Client: The target is a DUF3996 domain-containing protein from Flavobacteriales bacterium.

Target sequence: MKKLYLLLFCLLPLSMQAQDYRTAFGVRLGFSKGLTIKHVVQDHQAIEGILSTRWKGYHLIGLYEWHKDMINDLRSGNLCWFYGIGAHVGYYPTVQYYYNPNGVYYTTSVTPVGIDGIIGLEYMFTRFPLVVSLDAKPYFEFIYPGPDFIDVALSARFYIE

Starting binder sequence: WEDYLEMLRIILIMTERAIRIHERMLEYVEKMIEAAREEGDHELLPHYEEKEKEFEEGIREFKAVRRALRRRIKIAEKIVEAERNN

Co-folded model of the target and the binder:
Amino acid sequence: MKKLYLLLFCLLPLSMQAQDYRTAFGVRLGFSKGLTIKHVVQDHQAIEGILSTRWKGYHLIGLYEWHKDMINDLRSGNLCWFYGIGAHVGYYPTVQYYYNPNGVYYTTSVTPVGIDGIIGLEYMFTRFPLVVSLDAKPYFEFIYPGPDFIDVALSARFYIE
Amino acid sequence: WEDYLEMLRIILIMTERAIRIHERMLEYVEKMIEAAREEGDHELLPHYEEKEKEFEEGIREFKAVRRALRRRIKIAEKIVEAERNN
Repeated sequence: MKKLYLLLFCLLPLSMQAQDYRTAFGVRLGFSKGLTIKHVVQDHQAIEGILSTRWKGYHLIGLYEWHKDMINDLRSGNLCWFYGIGAHVGYYPTVQYYYNPNGVYYTTSVTPVGIDGIIGLEYMFTRFPLVVSLDAKPYFEFIYPGPDFIDVALSARFYIE
Repeated sequence: WEDYLEMLRIILIMTERAIRIHERMLEYVEKMIEAAREEGDHELLPHYEEKEKEFEEGIREFKAVRRALRRRIKIAEKIVEAERNN
């Protein structure tokens, strides 16, 4: 199974002439912490998927991202920035909600659905199959009517070319 | 070993920036909690309190990563220094 996934990822980059990575997978630390995968679909355009967990809940986030080079040919790698848009769906089986003048709260299950923007910096190491990023992901919730906010995260991914 | 040390240092820089950003965002959230209590905005207060907890957890996690990175950098620096002396 693992060997088949590696073979499939290697075959995907053969049709594109990039010094950049084609597919990268790894971990994300932030409010939407968990597993992340980013796959380049066109020149400097990628899809990112995030499967995260928080407060005993789950989120599935999908993002379409545009990458722009900033500084290439640094001693240890290349720096770019990216921006994108996407959406998410989640499930919180037991979440405390405050919706009361006296601060009294109750617990219930919630399925949040929303949209996301993202902006970030990404450093691709040339001597290691590693790419790291720092991003800010503002989000808007349709079903969970709390204050919208920003998820700031650090990601580390192993890339395949 | 020098390439590995440089990698660790770059990751540390990004981790420290993540910590700093989260600390600033926590400050803003704490100010919003104070403002909501003073104005009696009970509808928003629990949402901001939830965000405060989220930022506090994130800071702890990033600081743990920072500690691990600092330890590995210290070891890598000794190895690089030893290689130069050979």

The structures and binding effects discussed here are all computed, not measured.

What do the binder changes R17M and K53E do?

Consultant: This variant ranks better and becomes the parent sequence. In helix 1, R17 only grazes target L134, whereas methionine rests against it, plausibly a better match for a nonpolar neighbor. In helix 2, position 53 gains just a faint contact with target W55. The credit cannot be divided between them.

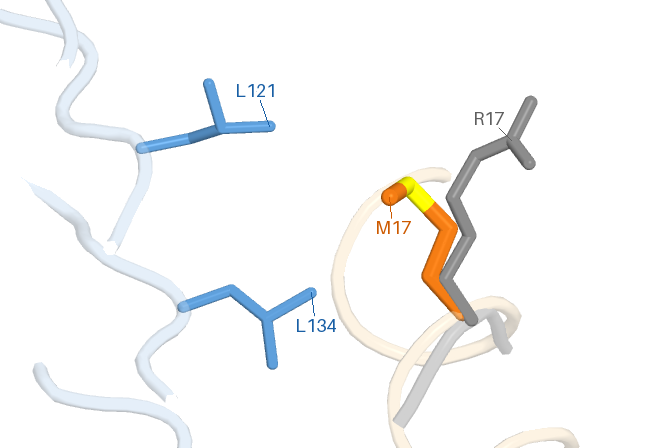
R17M near target L121 and L134, with the old side chain gray, the new one orange and target residues blue. Only one of the repeated predictions is pictured each time, with dashes for its possible hydrogen bonds; the discussion ignores those that don't recur across predictions.

Client: What about K51Y in helix 2?

Consultant: It ranks about the same, so K51 stays. Both side chains lie against target F31 and F149. Tyrosine removes a positive charge near target R54 and hydrogen-bonds to the target's P147 backbone, but contacts lost elsewhere may offset this.

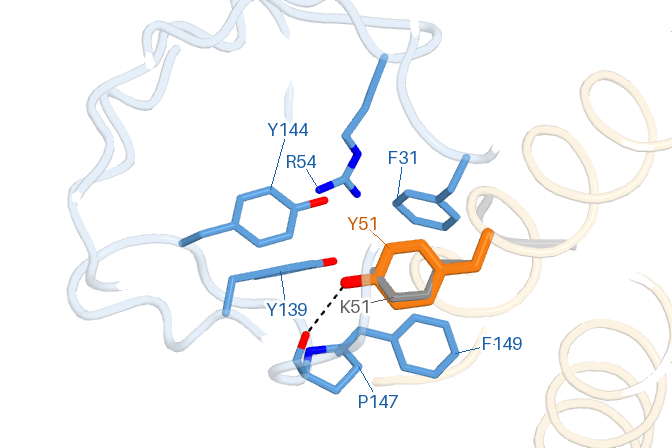
K51Y among target F31, R54, P147 and F149.

Client: And E2L, Y48R, E50F and E54L together?

Consultant: They are expected to reduce affinity and are dropped. Binder F50 adds contact with target P101, but R48 gives up target P147, L54 loses its packing and backbone hydrogen bond with target W55, and L2 loses a slight touch on target R75. The losses seem to outweigh the gain.

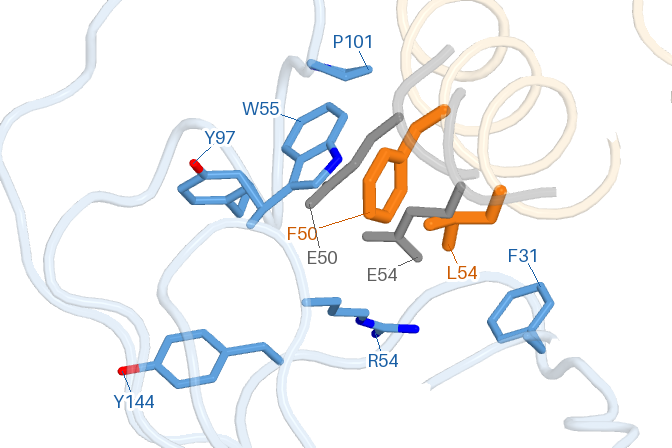
E54L and E50F near target F31, W55 and P101.

Client: How does E6A in helix 1 fare?

Consultant: Worse than the parent sequence, which keeps E6. Glutamate forms a salt bridge with target R75 and leans on S76 in the same loop. Alanine is short and uncharged, and the missing bridge probably explains the decline.

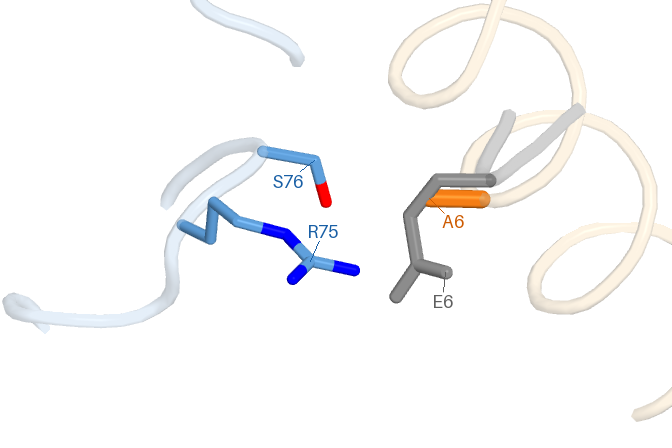
E6A beside target R75 and S76.

Client: Suppose we combine I21H, Y48T, E50R and E61V.

Consultant: That variant ranks far worse and is discarded. Binder R50 gains hydrogen bonds to target Y144 and the Q96 backbone. However, T48 loses target P147, V61 cannot keep the salt bridge to target K33, and H21 brings a polar ring to nonpolar target V152. Any of these three could contribute.

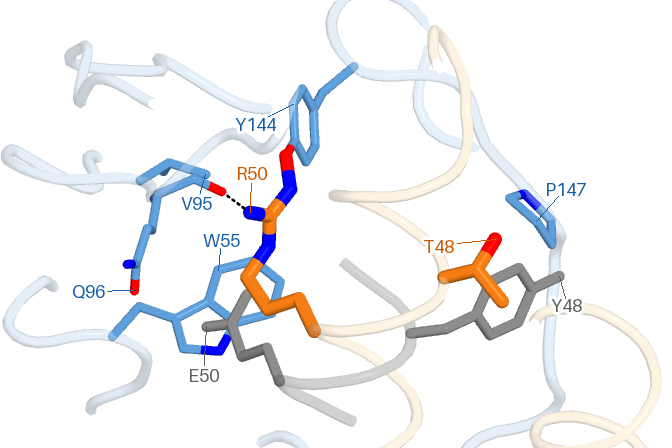
E50R and Y48T near target W55, Q96, Y144 and P147.

Client: What happens with Y28Q in helix 1?

Consultant: It is expected to reduce affinity, so Y28 remains. The tyrosine ring lies against target F149, while glutamine makes no lasting contact. That suggests the aromatic packing is useful.

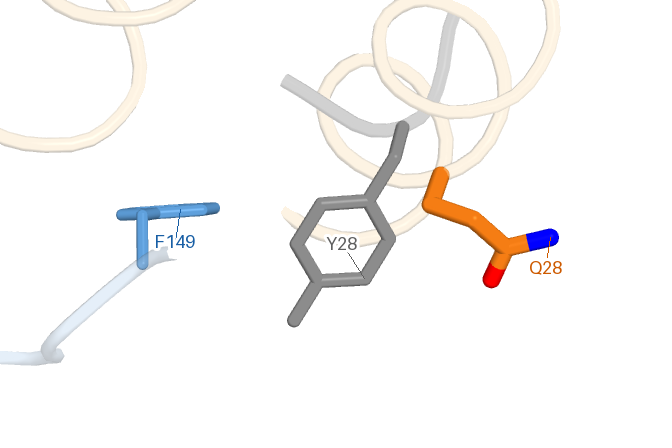
Y28Q beside target F149.

Client: And E54M in helix 2?

Consultant: This change is expected to enhance affinity and joins the parent sequence. Methionine gives up a hydrogen bond to the target's W55 backbone but nestles against target F31, R54 and W55. A long, flexible nonpolar chain seems to suit these rings. Leucine, in the earlier combination, reached only F31.

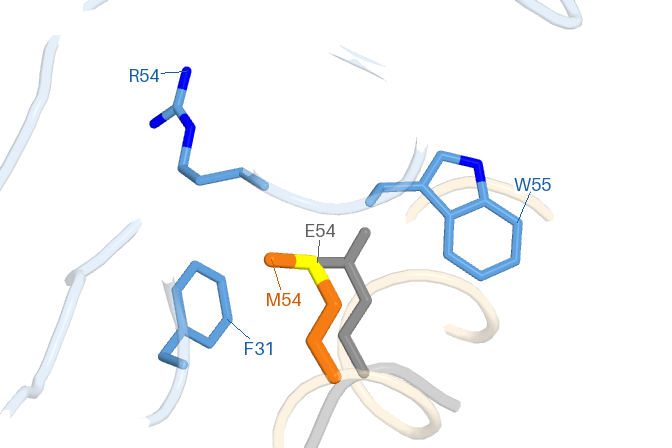
E54M with target F31, R54 and W55.

Client: What of M14Q, L44E, G58L and F62K?

Consultant: The variant ranks far worse and is not kept. No reliable bound arrangement emerges, so its contacts are unknown. In the parent sequence, M14 covers target V132, S133, L134 and L154, and F62 meets target L29, G30 and L154. Polar replacements plausibly suit this oily surface poorly, though the other changes may also matter.

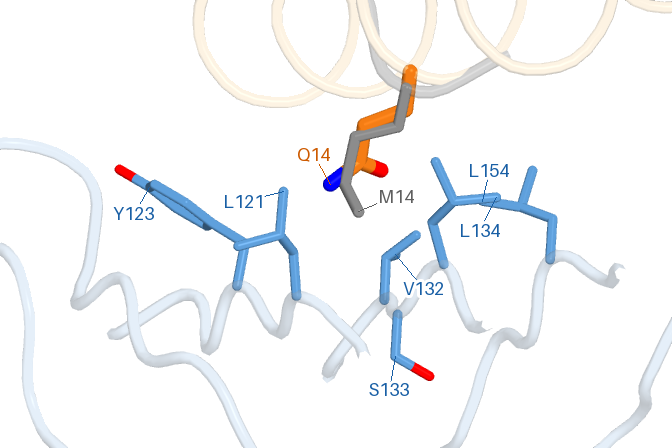
M14Q near target V132, L134 and L154, with the variant overlaid on the earlier design's pose.

Client: How about M7E, H42R, E57M and F62E?

Consultant: Together they are expected to reduce affinity greatly, so the parent sequence stands. The binder shifts position. Its E7 loses methionine's contacts with target F128 and L130, E62 lets go of target L154, and M57 forfeits the salt bridge to target K33. Charges facing nonpolar patches are a likely cost. Loop position 42 has no stable contact either way.

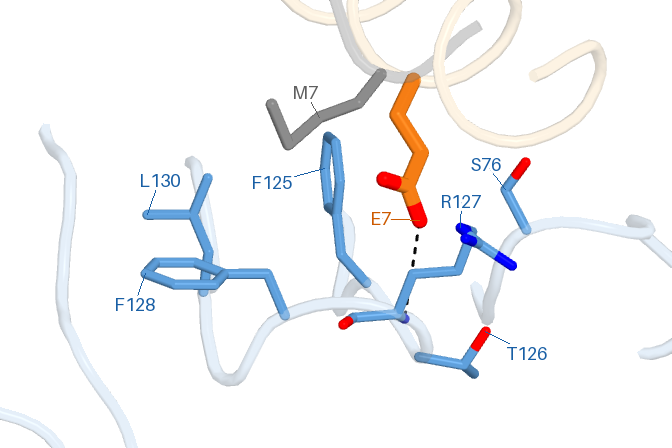
M7E near target S76, F125, R127, F128 and L130.

Client: What does pairing E6K with E50R do?

Consultant: The pair ranks worse and is set aside. Binder R50 touches target W55 just as glutamate did. Binder K6 trades the salt bridge with target R75 for one with D73. The R75 pairing may be more valuable, as E6A hinted, but this variant does not isolate it.

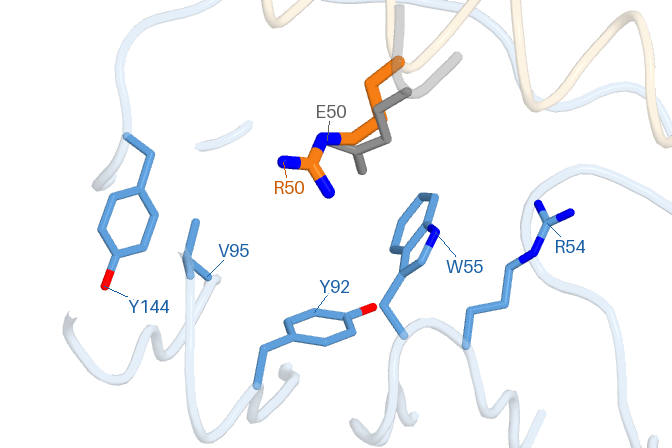
E50R near target R54, W55 and Y144.

Client: And D3M, I11V, F55W and E57P?

Consultant: They rank far worse, with no dependable model of the complex, and none is retained. The parent sequence's D3 and E57 form salt bridges with target R127 and K33, which the replacements cannot make. Proline may also distort helix 2. Valine shrinks the side chain facing target F125, and tryptophan could crowd target F31 and F149. The cause remains uncertain.

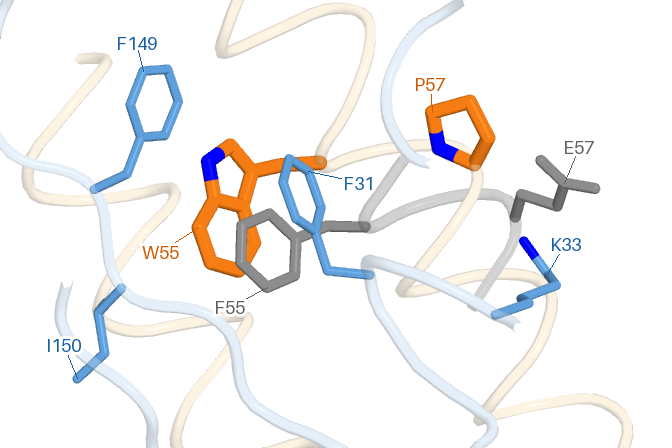
F55W and E57P near target F31, K33 and F149.

Client: What follows from M14F, H42E, E61D and F62L?

Consultant: This combination is expected to enhance affinity, and all four enter the parent sequence. In helix 1, F14 gives up target L154 but reaches L121 and Y123, perhaps filling that hydrophobic patch more fully. In helix 2, D61 preserves the bridge to target K33, and L62 still meets target L29 and L154. Binder E42 merely brushes target Y99 and P101. No single change can be credited.

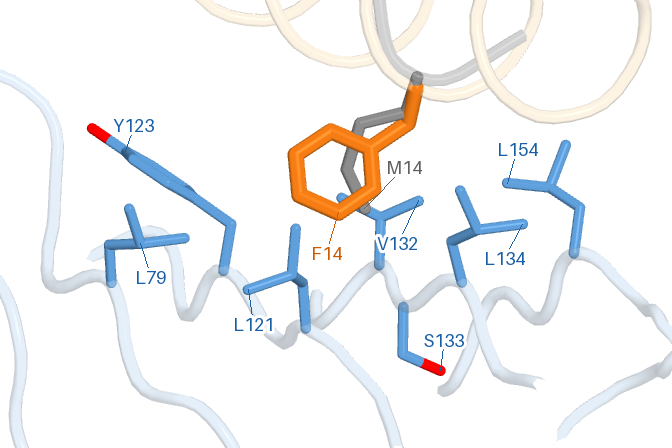
M14F among target L121, Y123, V132, L134 and L154.

Client: What about H47F in helix 2?

Consultant: Predicted affinity is essentially unchanged, and H47 stays. Either ring lies along the target loop from Y144 to P147, so the two appear to do much the same job.

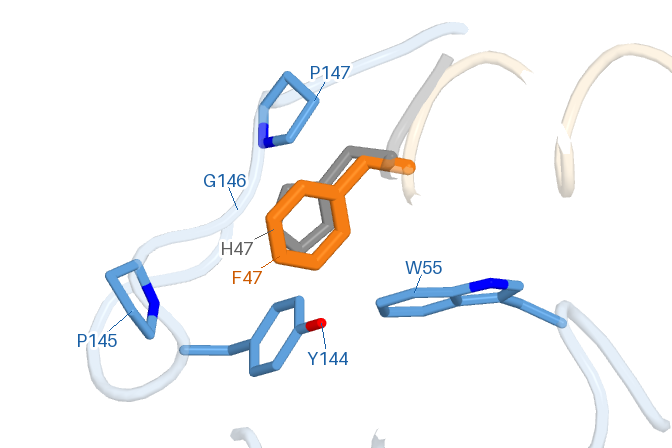
H47F beside target Y144, P145, G146 and P147.

Client: How do E6I, A18M, E50S and G58Q fare?

Consultant: They rank far worse and are left out. Binder M18 gains target G30, V152 and A153, and Q58 hydrogen-bonds to the target's G30 backbone. Yet I6 loses the bridge to target R75, and S50 loses target W55 and Y144. Binder F14 also leaves target L121 and Y123, possibly because the bulkier newcomers alter the fit.

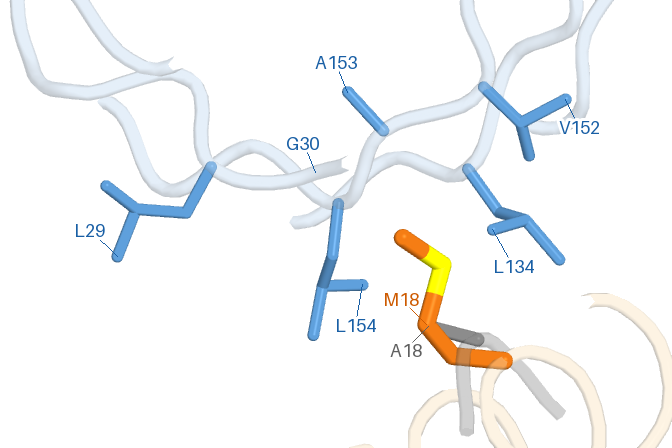
A18M near target G30, V152 and A153.

Client: And Y4L, M7A, F14M and A18L?

Consultant: A large reduction in affinity is expected, so the parent sequence is retained. Position 4 only skims target F128 either way, but A7 loses target L130, and M14 lacks the ring's contacts with target L121 and Y123. Binder L18 makes more contact than alanine, yet the binder shifts and its H22 loses hydrogen bonds to the target's F31 and V152 backbones. Crowding at position 18 is one possible cause.

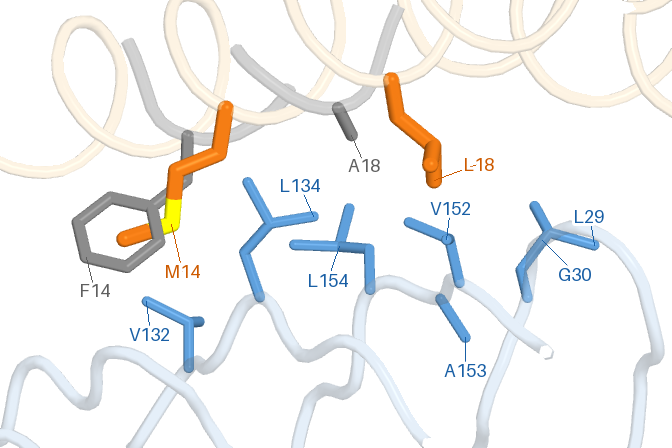
F14M and A18L near target V132, L134, V152 and L154.

Client: Which design is best overall?

Consultant: The one carrying R17M, K53E, E54M, M14F, H42E, E61D and F62L. It ranks far better than the start, with a confidently predicted interface.

Final binder sequence: WEDYLEMLRIILIFTEMAIRIHERMLEYVEKMIEAAREEGDEELLPHYEEKEEMFEEGIRDLKAVRRALRRRIKIAEKIVEAERNN

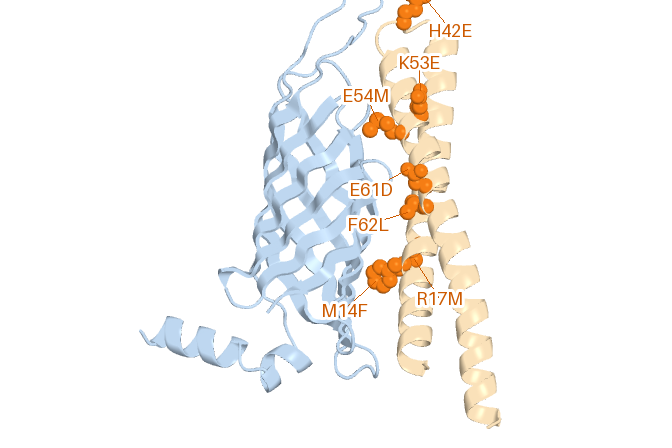
The final complex, with the target pale blue, the binder pale orange and side chains that differ from the start as orange spheres.

Client: What does this target want from a binder?

Consultant: The predictions favor nonpolar side chains across the target's strands: binder M7, I10, F14 and M17 along the patch from L121 to L134, Y28 against F149, M54 against F31 and W55, and L62 against L29 and L154. Binder H22 supplies backbone hydrogen bonds, and Y48 covers target P147. Acidic residues at binder positions 3, 6, 57 and 61 pair with target R127, R75 and K33. Single changes support E6, Y28 and M54 most directly, while position 47 tolerates phenylalanine and 51 tyrosine.

The predictions argue against removing the acid at 6 or the ring at 28. Less certainly, since these changes came in groups, they disfavor polar or charged residues at 7, 14 and 62, extra bulk at 18 and 58, and proline within helix 2.